# Side-chain changes in a minibinder against the molybdopterin synthase sulfur carrier subunit

A tryptophan on a beta strand is the landmark of this site on the molybdopterin synthase sulfur carrier subunit. Nearby lie leucines from neighbouring strands and a C-terminal tail carrying prolines, a phenylalanine and a final pair of glycines.

Target sequence: MPEVTVRYWAAAKAAAGVAEEPFDAATLADALAAVRARHPGELTRVLRRCSFLIDGDPVGTRGHETVPLADGGTVEVLPPFAGG

The binder is an 88-residue protein with three helices.

Starting sequence: MSDEERRRRLVRRFQDIMDNMARTIALFARVIAKLLAAPPSEEKRRIARFFYGLRVAYARGRPRMKRLFREALERGDLEGMRRVMAED

Structure prediction before any mutation:
Amino acid sequence: MPEVTVRYWAAAKAAAGVAEEPFDAATLADALAAVRARHPGELTRVLRRCSFLIDGDPVGTRGHETVPLADGGTVEVLPPFAGG
Amino acid sequence: MSDEERRRRLVRRFQDIMDNMARTIALFARVIAKLLAAPPSEEKRRIARFFYGLRVAYARGRPRMKRLFREALERGDLEGMRRVMAED
């Protein structure tokens, strides 16, 4: 099982309470499910609106279950700007 | 906790939010630059335009939040300060 670092930015960082943390996951879908399980409150709500980078590359419109993760890789969590 | 302590905590929290937004804007710029440096494709252009939109929204929103927070702070409006920092 690949070990990946999930990094949180802006509102996602505030909701997570940490800048980054490790997860074991083979796909983006698995990583995000693990994030939701660890953070069932505000971060789970924020994630619905986020864009993601995999090792610096945008996911685009790909289904998350089709996006593989590499051992030692990163997932960057980027919420849209929602402030007034 | 006194009103002065509450005010100081709100100011520190606001500064942290502004710093994090600046770092997020910088990250968007790096993603855009990476996409534009790669061999061109319509997909990469669409993704770059999306991230450019996010960068613009953050870049416009940040100074507006600074202005609104400063105005609330100057009038001693603690609830107004909190409202500026509310994120959905």

Every structure here is computed and every verdict on binding is a prediction; nothing is measured. Each round alters the template, meaning the best design so far.

## Round 1: V56L and R64E

Val56 and Arg64, on the binder's second helix, have no persistent contact with the target. In the modelled complex, the variant binds less favorably than the template, which stays. No reliable pose emerges, and the contacts explain neither the loss nor which substitution causes it.

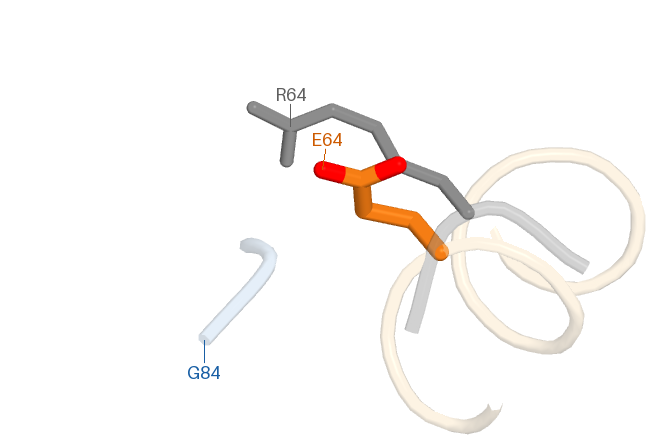
R64E near target Gly84, with the old side chain in gray, the new one in orange and the target in blue. The close-ups each come from a single predicted structure, whose polar contacts are dashed; the text goes by what most predictions agree on, which may be fewer bonds.

## Round 2: N20W

Asn20, on the binder's first helix, hydrogen-bonds to the backbone of target Ala10. Tryptophan here loosens the predicted grip, and Asn20 stays. The variant cannot be placed with confidence, but an indole is probably too bulky for a spot so close to the target's backbone.

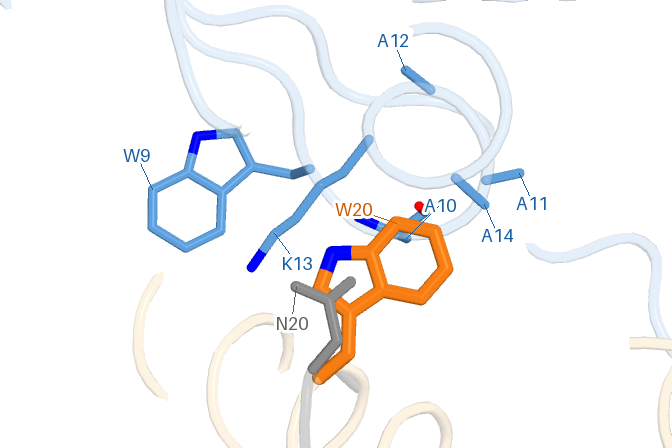
N20W laid onto the template's pose, beside target Trp9 through Ala14.

## Round 3: F51Y and E87M

Binder Phe51, on helix 2, rests against target Leu53, Pro58 and Leu78, while Glu87, on helix 3, grazes target Ala11. Under these substitutions, predicted affinity rises sharply, and the variant becomes the template.

Tyr51 keeps Pro58 and Leu78 and now meets target Ser51, with a hydrogen bond. Met87 lies against target Gly83 and Gly84, bonding backbone to backbone with Gly83. Binder Phe50 also reaches Ser51, while Asn20 loses its bond to Ala10. Both a well-paired hydroxyl and a hold on the tail could help, but their shares cannot be separated.

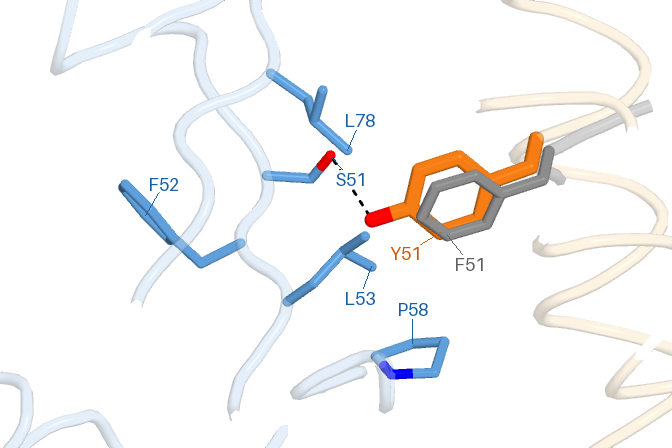
F51Y among target Ser51, Phe52, Leu53, Pro58 and Leu78.

## Round 4: L27M and F50V

Leu27, on binder helix 1, sits against target Trp9, Leu53 and Leu78, and Phe50, on helix 2, covers target Ser51. The variant is computed to bind far less favorably and is set aside. Its pose is uncertain. Flexible methionine may fit the hydrophobic patch less snugly, or valine may fall short of Ser51.

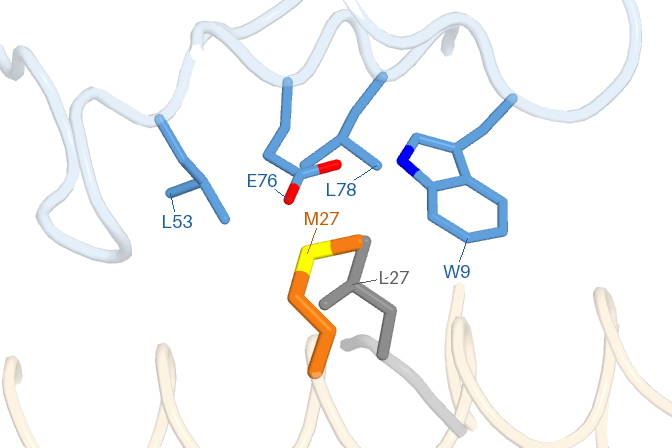
L27M with target Trp9, Leu53, Glu76 and Leu78.

## Round 5: N20T

In the current template, binder Asn20 leans on target Lys13 and hydrogen-bonds to it. Threonine greatly weakens the modelled grip, so the template stands. With no trustworthy pose, I can only infer that a shorter, beta-branched side chain cannot reproduce the amide's bonding geometry.

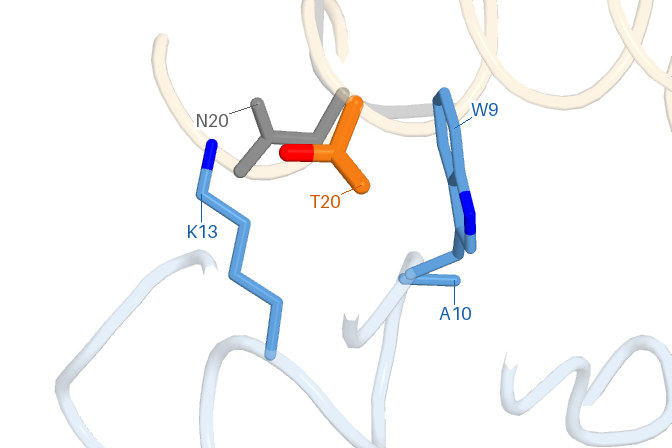
N20T beside target Trp9, Ala10 and Lys13.

## Round 6: T24W and L54H

Thr24, on binder helix 1, touches target Trp9, and Leu54, on helix 2, touches target Pro80. Expected affinity falls steeply, and neither substitution is kept. The model settles on no clear arrangement. Tryptophan may crowd Trp9, or polar histidine may suit the proline ring poorly.

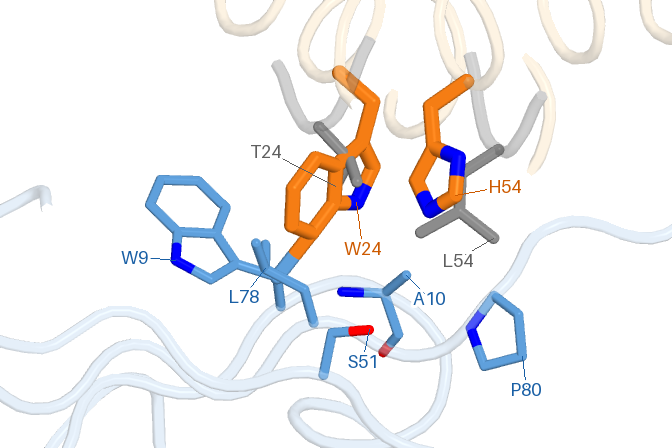
T24W and L54H with target Trp9, Ala10, Ser51, Leu78 and Pro80.

## Round 7: F28L and A57K

Binder Phe28, on helix 1, contacts target Leu78, and Ala57, on helix 2, just brushes target Phe81. In the modelled complex, this variant binds about as well as the template, which is retained.

Leu28 still reaches Leu78, and Lys57 lies against Phe81. Binder Thr24 gains a hydrogen bond to the target's Ala10 backbone, while Val31 leaves target Pro58. Gains and losses may cancel, and an aromatic ring at position 28 seems dispensable in this pairing.

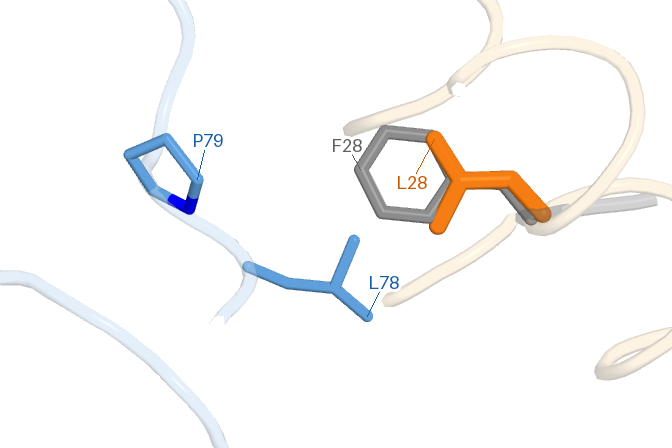
F28L next to target Leu78 and Pro79.

## Round 8: Y58E

Tyr58, on binder helix 2, nestles among target Ala10, Pro80 and Phe81 and hydrogen-bonds to the Pro79 backbone. Glutamate loosens the predicted grip severely and is dropped. No dependable pose results. The likely trouble is that a carboxylate can neither cover this nonpolar surface nor donate a hydrogen bond to a backbone carbonyl.

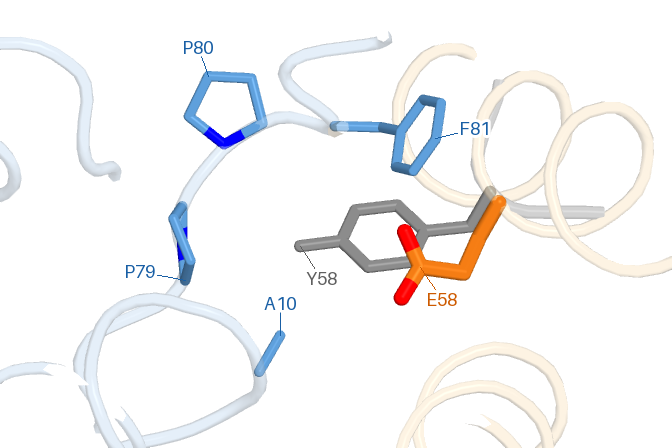
Y58E laid onto the template's pose, with target Ala10, Pro79, Pro80 and Phe81.

## Round 9: I47R and Y51W

On binder helix 2, Ile47 touches target Pro58 and Gly60, while Tyr51 bonds to target Ser51 and contacts Pro58 and Leu78. Computed affinity goes down a long way, and the template is unchanged. The binder's placement becomes unclear. Arginine may bring charge into a nonpolar contact, and tryptophan adds bulk while removing the hydroxyl; either could be responsible.

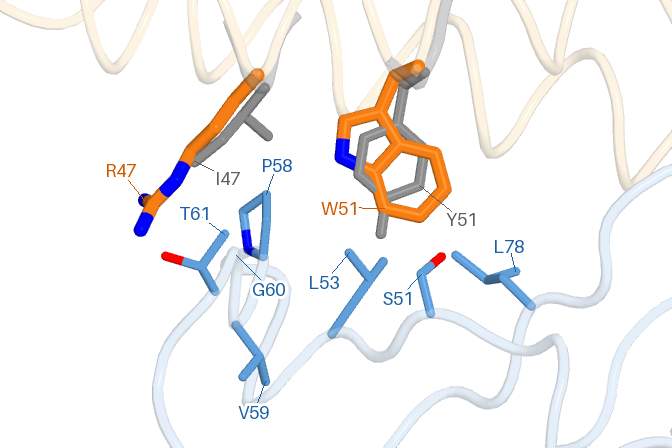
I47R and Y51W laid onto the template's pose, near target Ser51, Leu53, Pro58, Gly60 and Leu78.

## Round 10: Y51D

Binder Tyr51, spanning target Ser51, Pro58 and Leu78, now changes alone. The modelled variant binds far less favorably, so tyrosine stays. There is no convincing pose to inspect, but aspartate is presumably too short to span these residues and costly to bury beside proline and leucine.

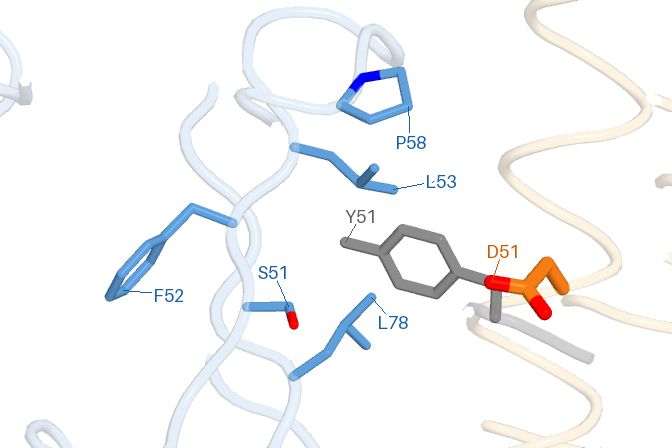
Y51D among target Ser51, Phe52, Leu53, Pro58 and Leu78.

## Round 11: V31M

Val31, on binder helix 1, fits against target Leu53 and Pro58. With methionine, the predicted grip is much looser, and valine is retained. The complex is poorly defined. Since both residues are hydrophobic, I suspect shape: the space seems to suit a compact side chain.

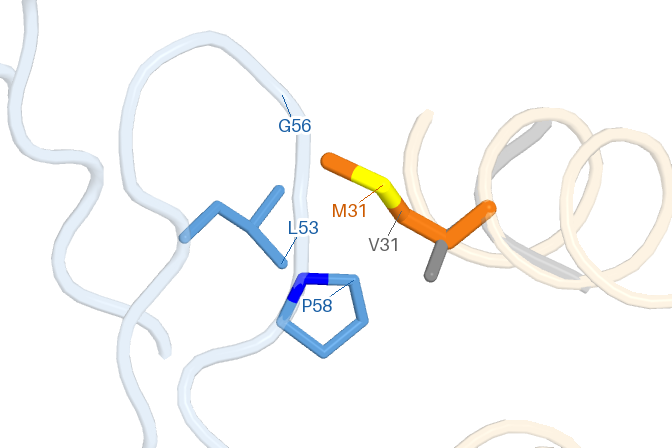
V31M laid onto the template's pose, with target Leu53, Gly56 and Pro58.

## Round 12: M87T

Binder Met87 lies along target Gly83 and Gly84, with a main-chain hydrogen bond to Gly83. Under M87T, predicted affinity goes down, and methionine stays.

Thr87 contacts target Ala11 and Glu42 instead, hydrogen-bonding to the latter, and binder Asn20 regains its bond to the Ala10 backbone. These new bonds apparently do not repay the loss of the glycine tail.

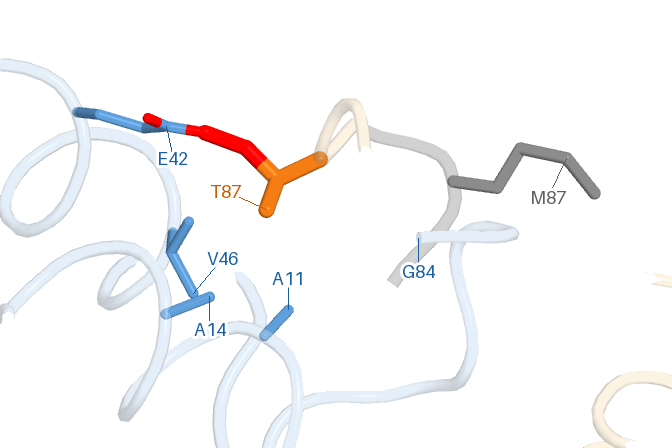
M87T with the template laid onto the new pose, near target Ala11, Ala14, Glu42, Val46 and Gly84.

## Round 13: D88Q

Asp88, the binder's last residue, lies beyond helix 3 and only skims target Ala10, Ala11, Phe81 and Ala82. The variant is computed to bind more favorably and becomes the template.

Gln88 settles against Ala11 and forms a main-chain hydrogen bond with Ala82. A longer, neutral side chain probably sits more easily on this nonpolar surface, letting the backbones pair.

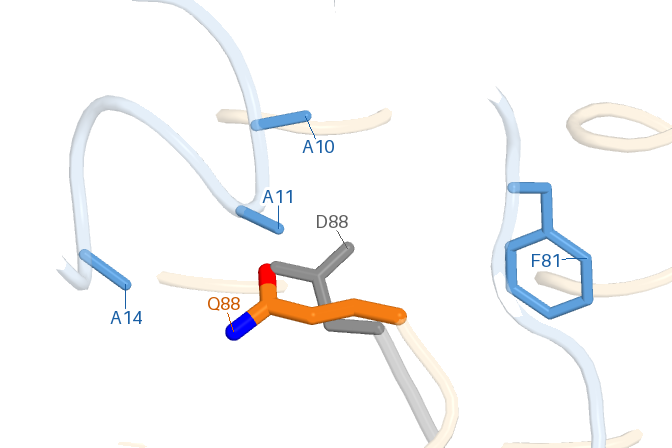
D88Q beside target Ala10, Ala11, Ala14 and Phe81.

## Round 14: L35Y

Leu35, late in binder helix 1, rests on target Pro58. Tyrosine loosens the modelled grip and is not carried forward.

Tyr35 still touches Pro58, but binder Tyr51 shifts from target Leu78 to Leu53, Asn20 loses its bond to target Lys13, and Thr24 leaves target Ala10. The larger ring may nudge the whole binder out of its seat.

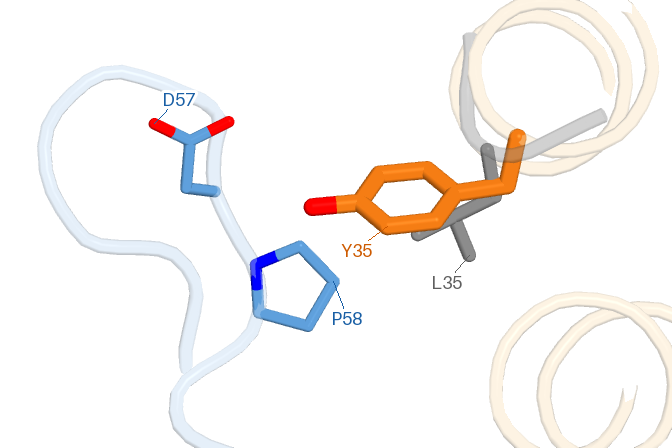
L35Y next to target Asp57 and Pro58.

## Round 15: M21Q and R46L

Met21, on binder helix 1, presses on target Phe81, while Arg46, on helix 2, has no lasting target contact. Expected affinity drops heavily, and the template stands. No firm pose is found. A polar amide against Phe81 is a plausible cause, though an effect of R46L cannot be excluded.

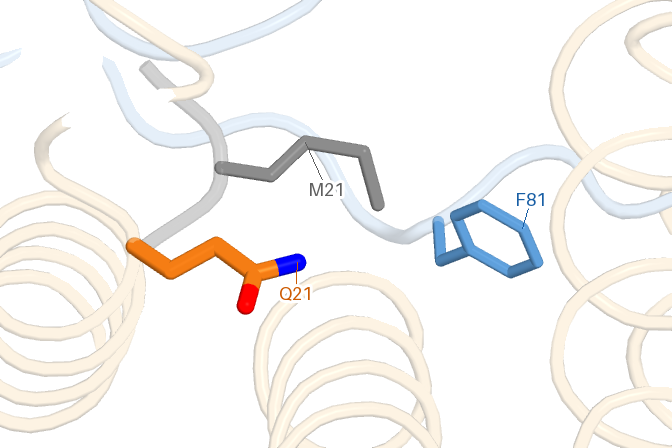
M21Q laid onto the template's pose, beside target Phe81.

## Round 16: Q88R

Binder Gln88 touches target Ala11 and pairs its backbone with Ala82. In the modelled complex, the arginine variant binds less favorably, so glutamine remains.

Arg88 keeps Ala11 but loses the backbone bond. Binder Asn20 trades target Lys13 for the Ala10 backbone, and Thr24 loses Ala10. Since aspartate also trails glutamine, this position may prefer a neutral residue.

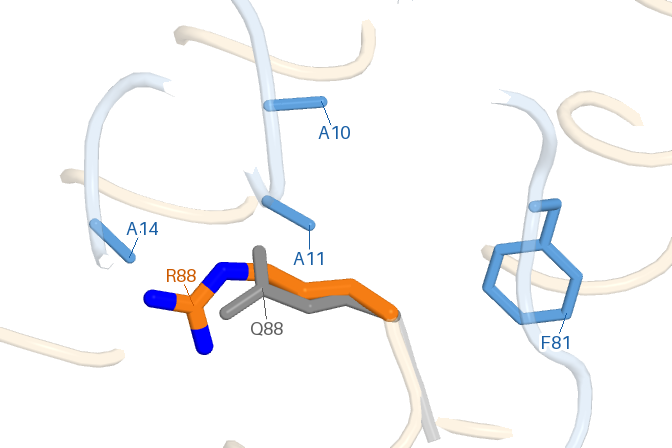
Q88R with target Ala10, Ala11, Ala14 and Phe81.

## Round 17: Y58R

Binder Tyr58 still contacts target Ala10, Pro80 and Phe81 and bonds to the Pro79 backbone. Arginine greatly weakens the predicted grip and is discarded. The pose is unresolved. Arginine can donate hydrogen bonds, yet like glutamate it fares badly, which suggests that the site needs the uncharged ring.

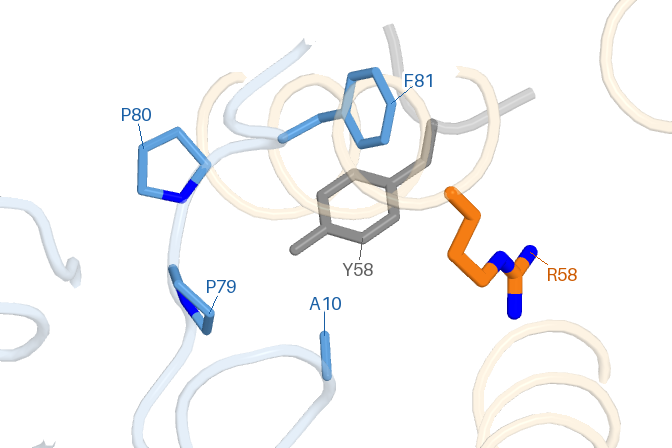
Y58R laid onto the template's pose, among target Ala10, Pro79, Pro80 and Phe81.

## Round 18: T24L

Binder Thr24 lies against target Trp9 and Ala10. Under T24L, predicted affinity goes up, and the variant becomes the template.

Leu24 contacts Trp9 alone. Binder Asn20 moves from target Lys13 to Trp9 and the Ala10 backbone, Tyr58 adds a hydrogen bond to the target's Pro80 backbone, and Leu27 gives up target Leu78. Leucine likely offers the indole a better nonpolar partner and favors the helix, without the bulk of the tryptophan in round 6.

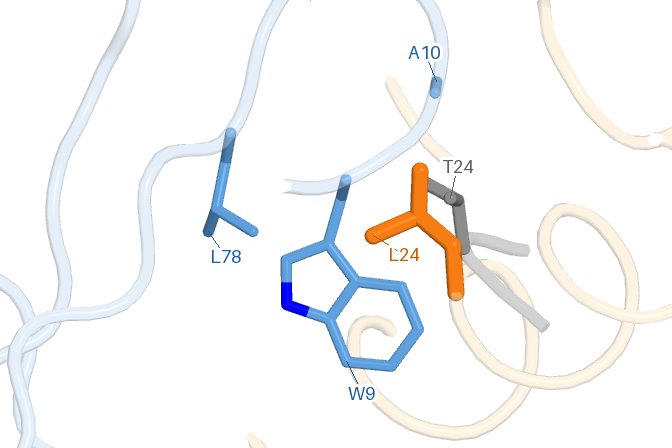
T24L beside target Trp9, Ala10 and Leu78.

## Round 19: R64G

Arg64, on binder helix 2, makes only glancing contact with target Phe81. The variant is computed to bind far less favorably, and arginine stays.

Gly64 has no stable target contact, and binder Tyr51 loses target Leu78, which hardly explains so large a fall. Glycine may destabilize the helix. Glutamate here was also part of a losing pair, so arginine itself may help support the fold.

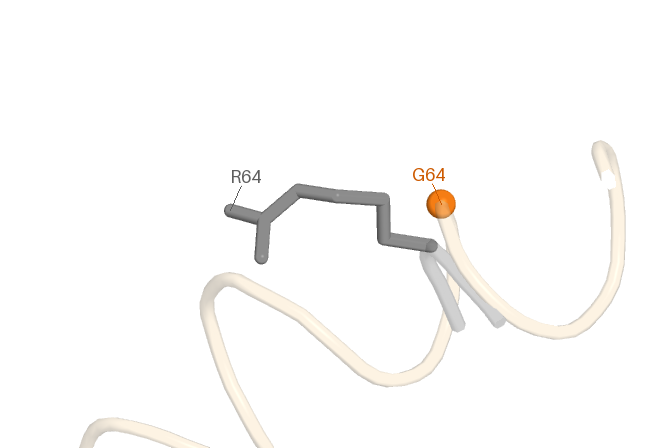
R64G with the template laid onto the new pose, and no target residue close enough to be drawn.

## The best design and what the target wants

The best design is the round 18 variant, which carries T24L, F51Y, E87M and D88Q and is predicted to bind far better than the start.

Final sequence: MSDEERRRRLVRRFQDIMDNMARLIALFARVIAKLLAAPPSEEKRRIARFYYGLRVAYARGRPRMKRLFREALERGDLEGMRRVMAMQ

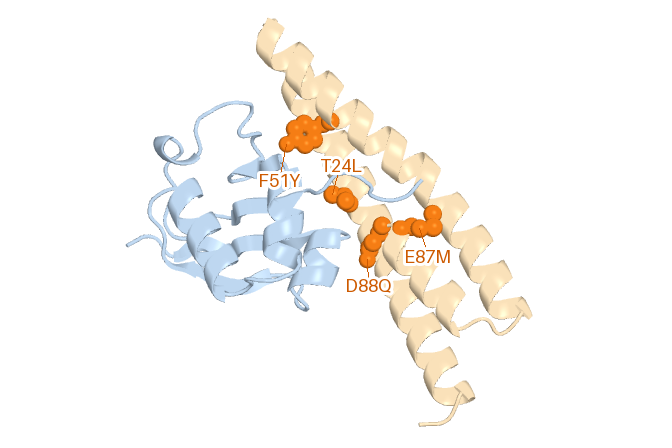
The final complex, with the target in pale blue, the binder in pale orange and the side chains that differ from the start as orange spheres.

The predictions favor a closely fitted hydrophobic face. On binder helix 1, leucines at 24 and 27 cover target Trp9, compact Val31 meets target Leu53 and Pro58, and Leu35 joins Ile47 of helix 2 on Pro58. Phe28 covers target Leu78, though leucine may serve. Binder Met21, Leu54 and Met65 supply nonpolar surface for target Pro80 and Phe81.

They also favor tyrosines at binder positions 51 and 58, where each ring packs while the residue hydrogen-bonds, to target Ser51 and to the tail's backbone respectively. At the binder's end, methionine at 87 and neutral glutamine at 88 allow backbone pairing with target Gly83 and Ala82. At the rim, binder Asn20 bonds to the target's Ala10 backbone, and Lys34, never varied, forms a salt bridge with target Asp57.

The predictions argue against charge at binder positions 51, 58 and 88, extra bulk at 20, 31 and 35, and threonine at 20 or 87. They also disfavor glycine at helical position 64, even though that residue scarcely meets the target.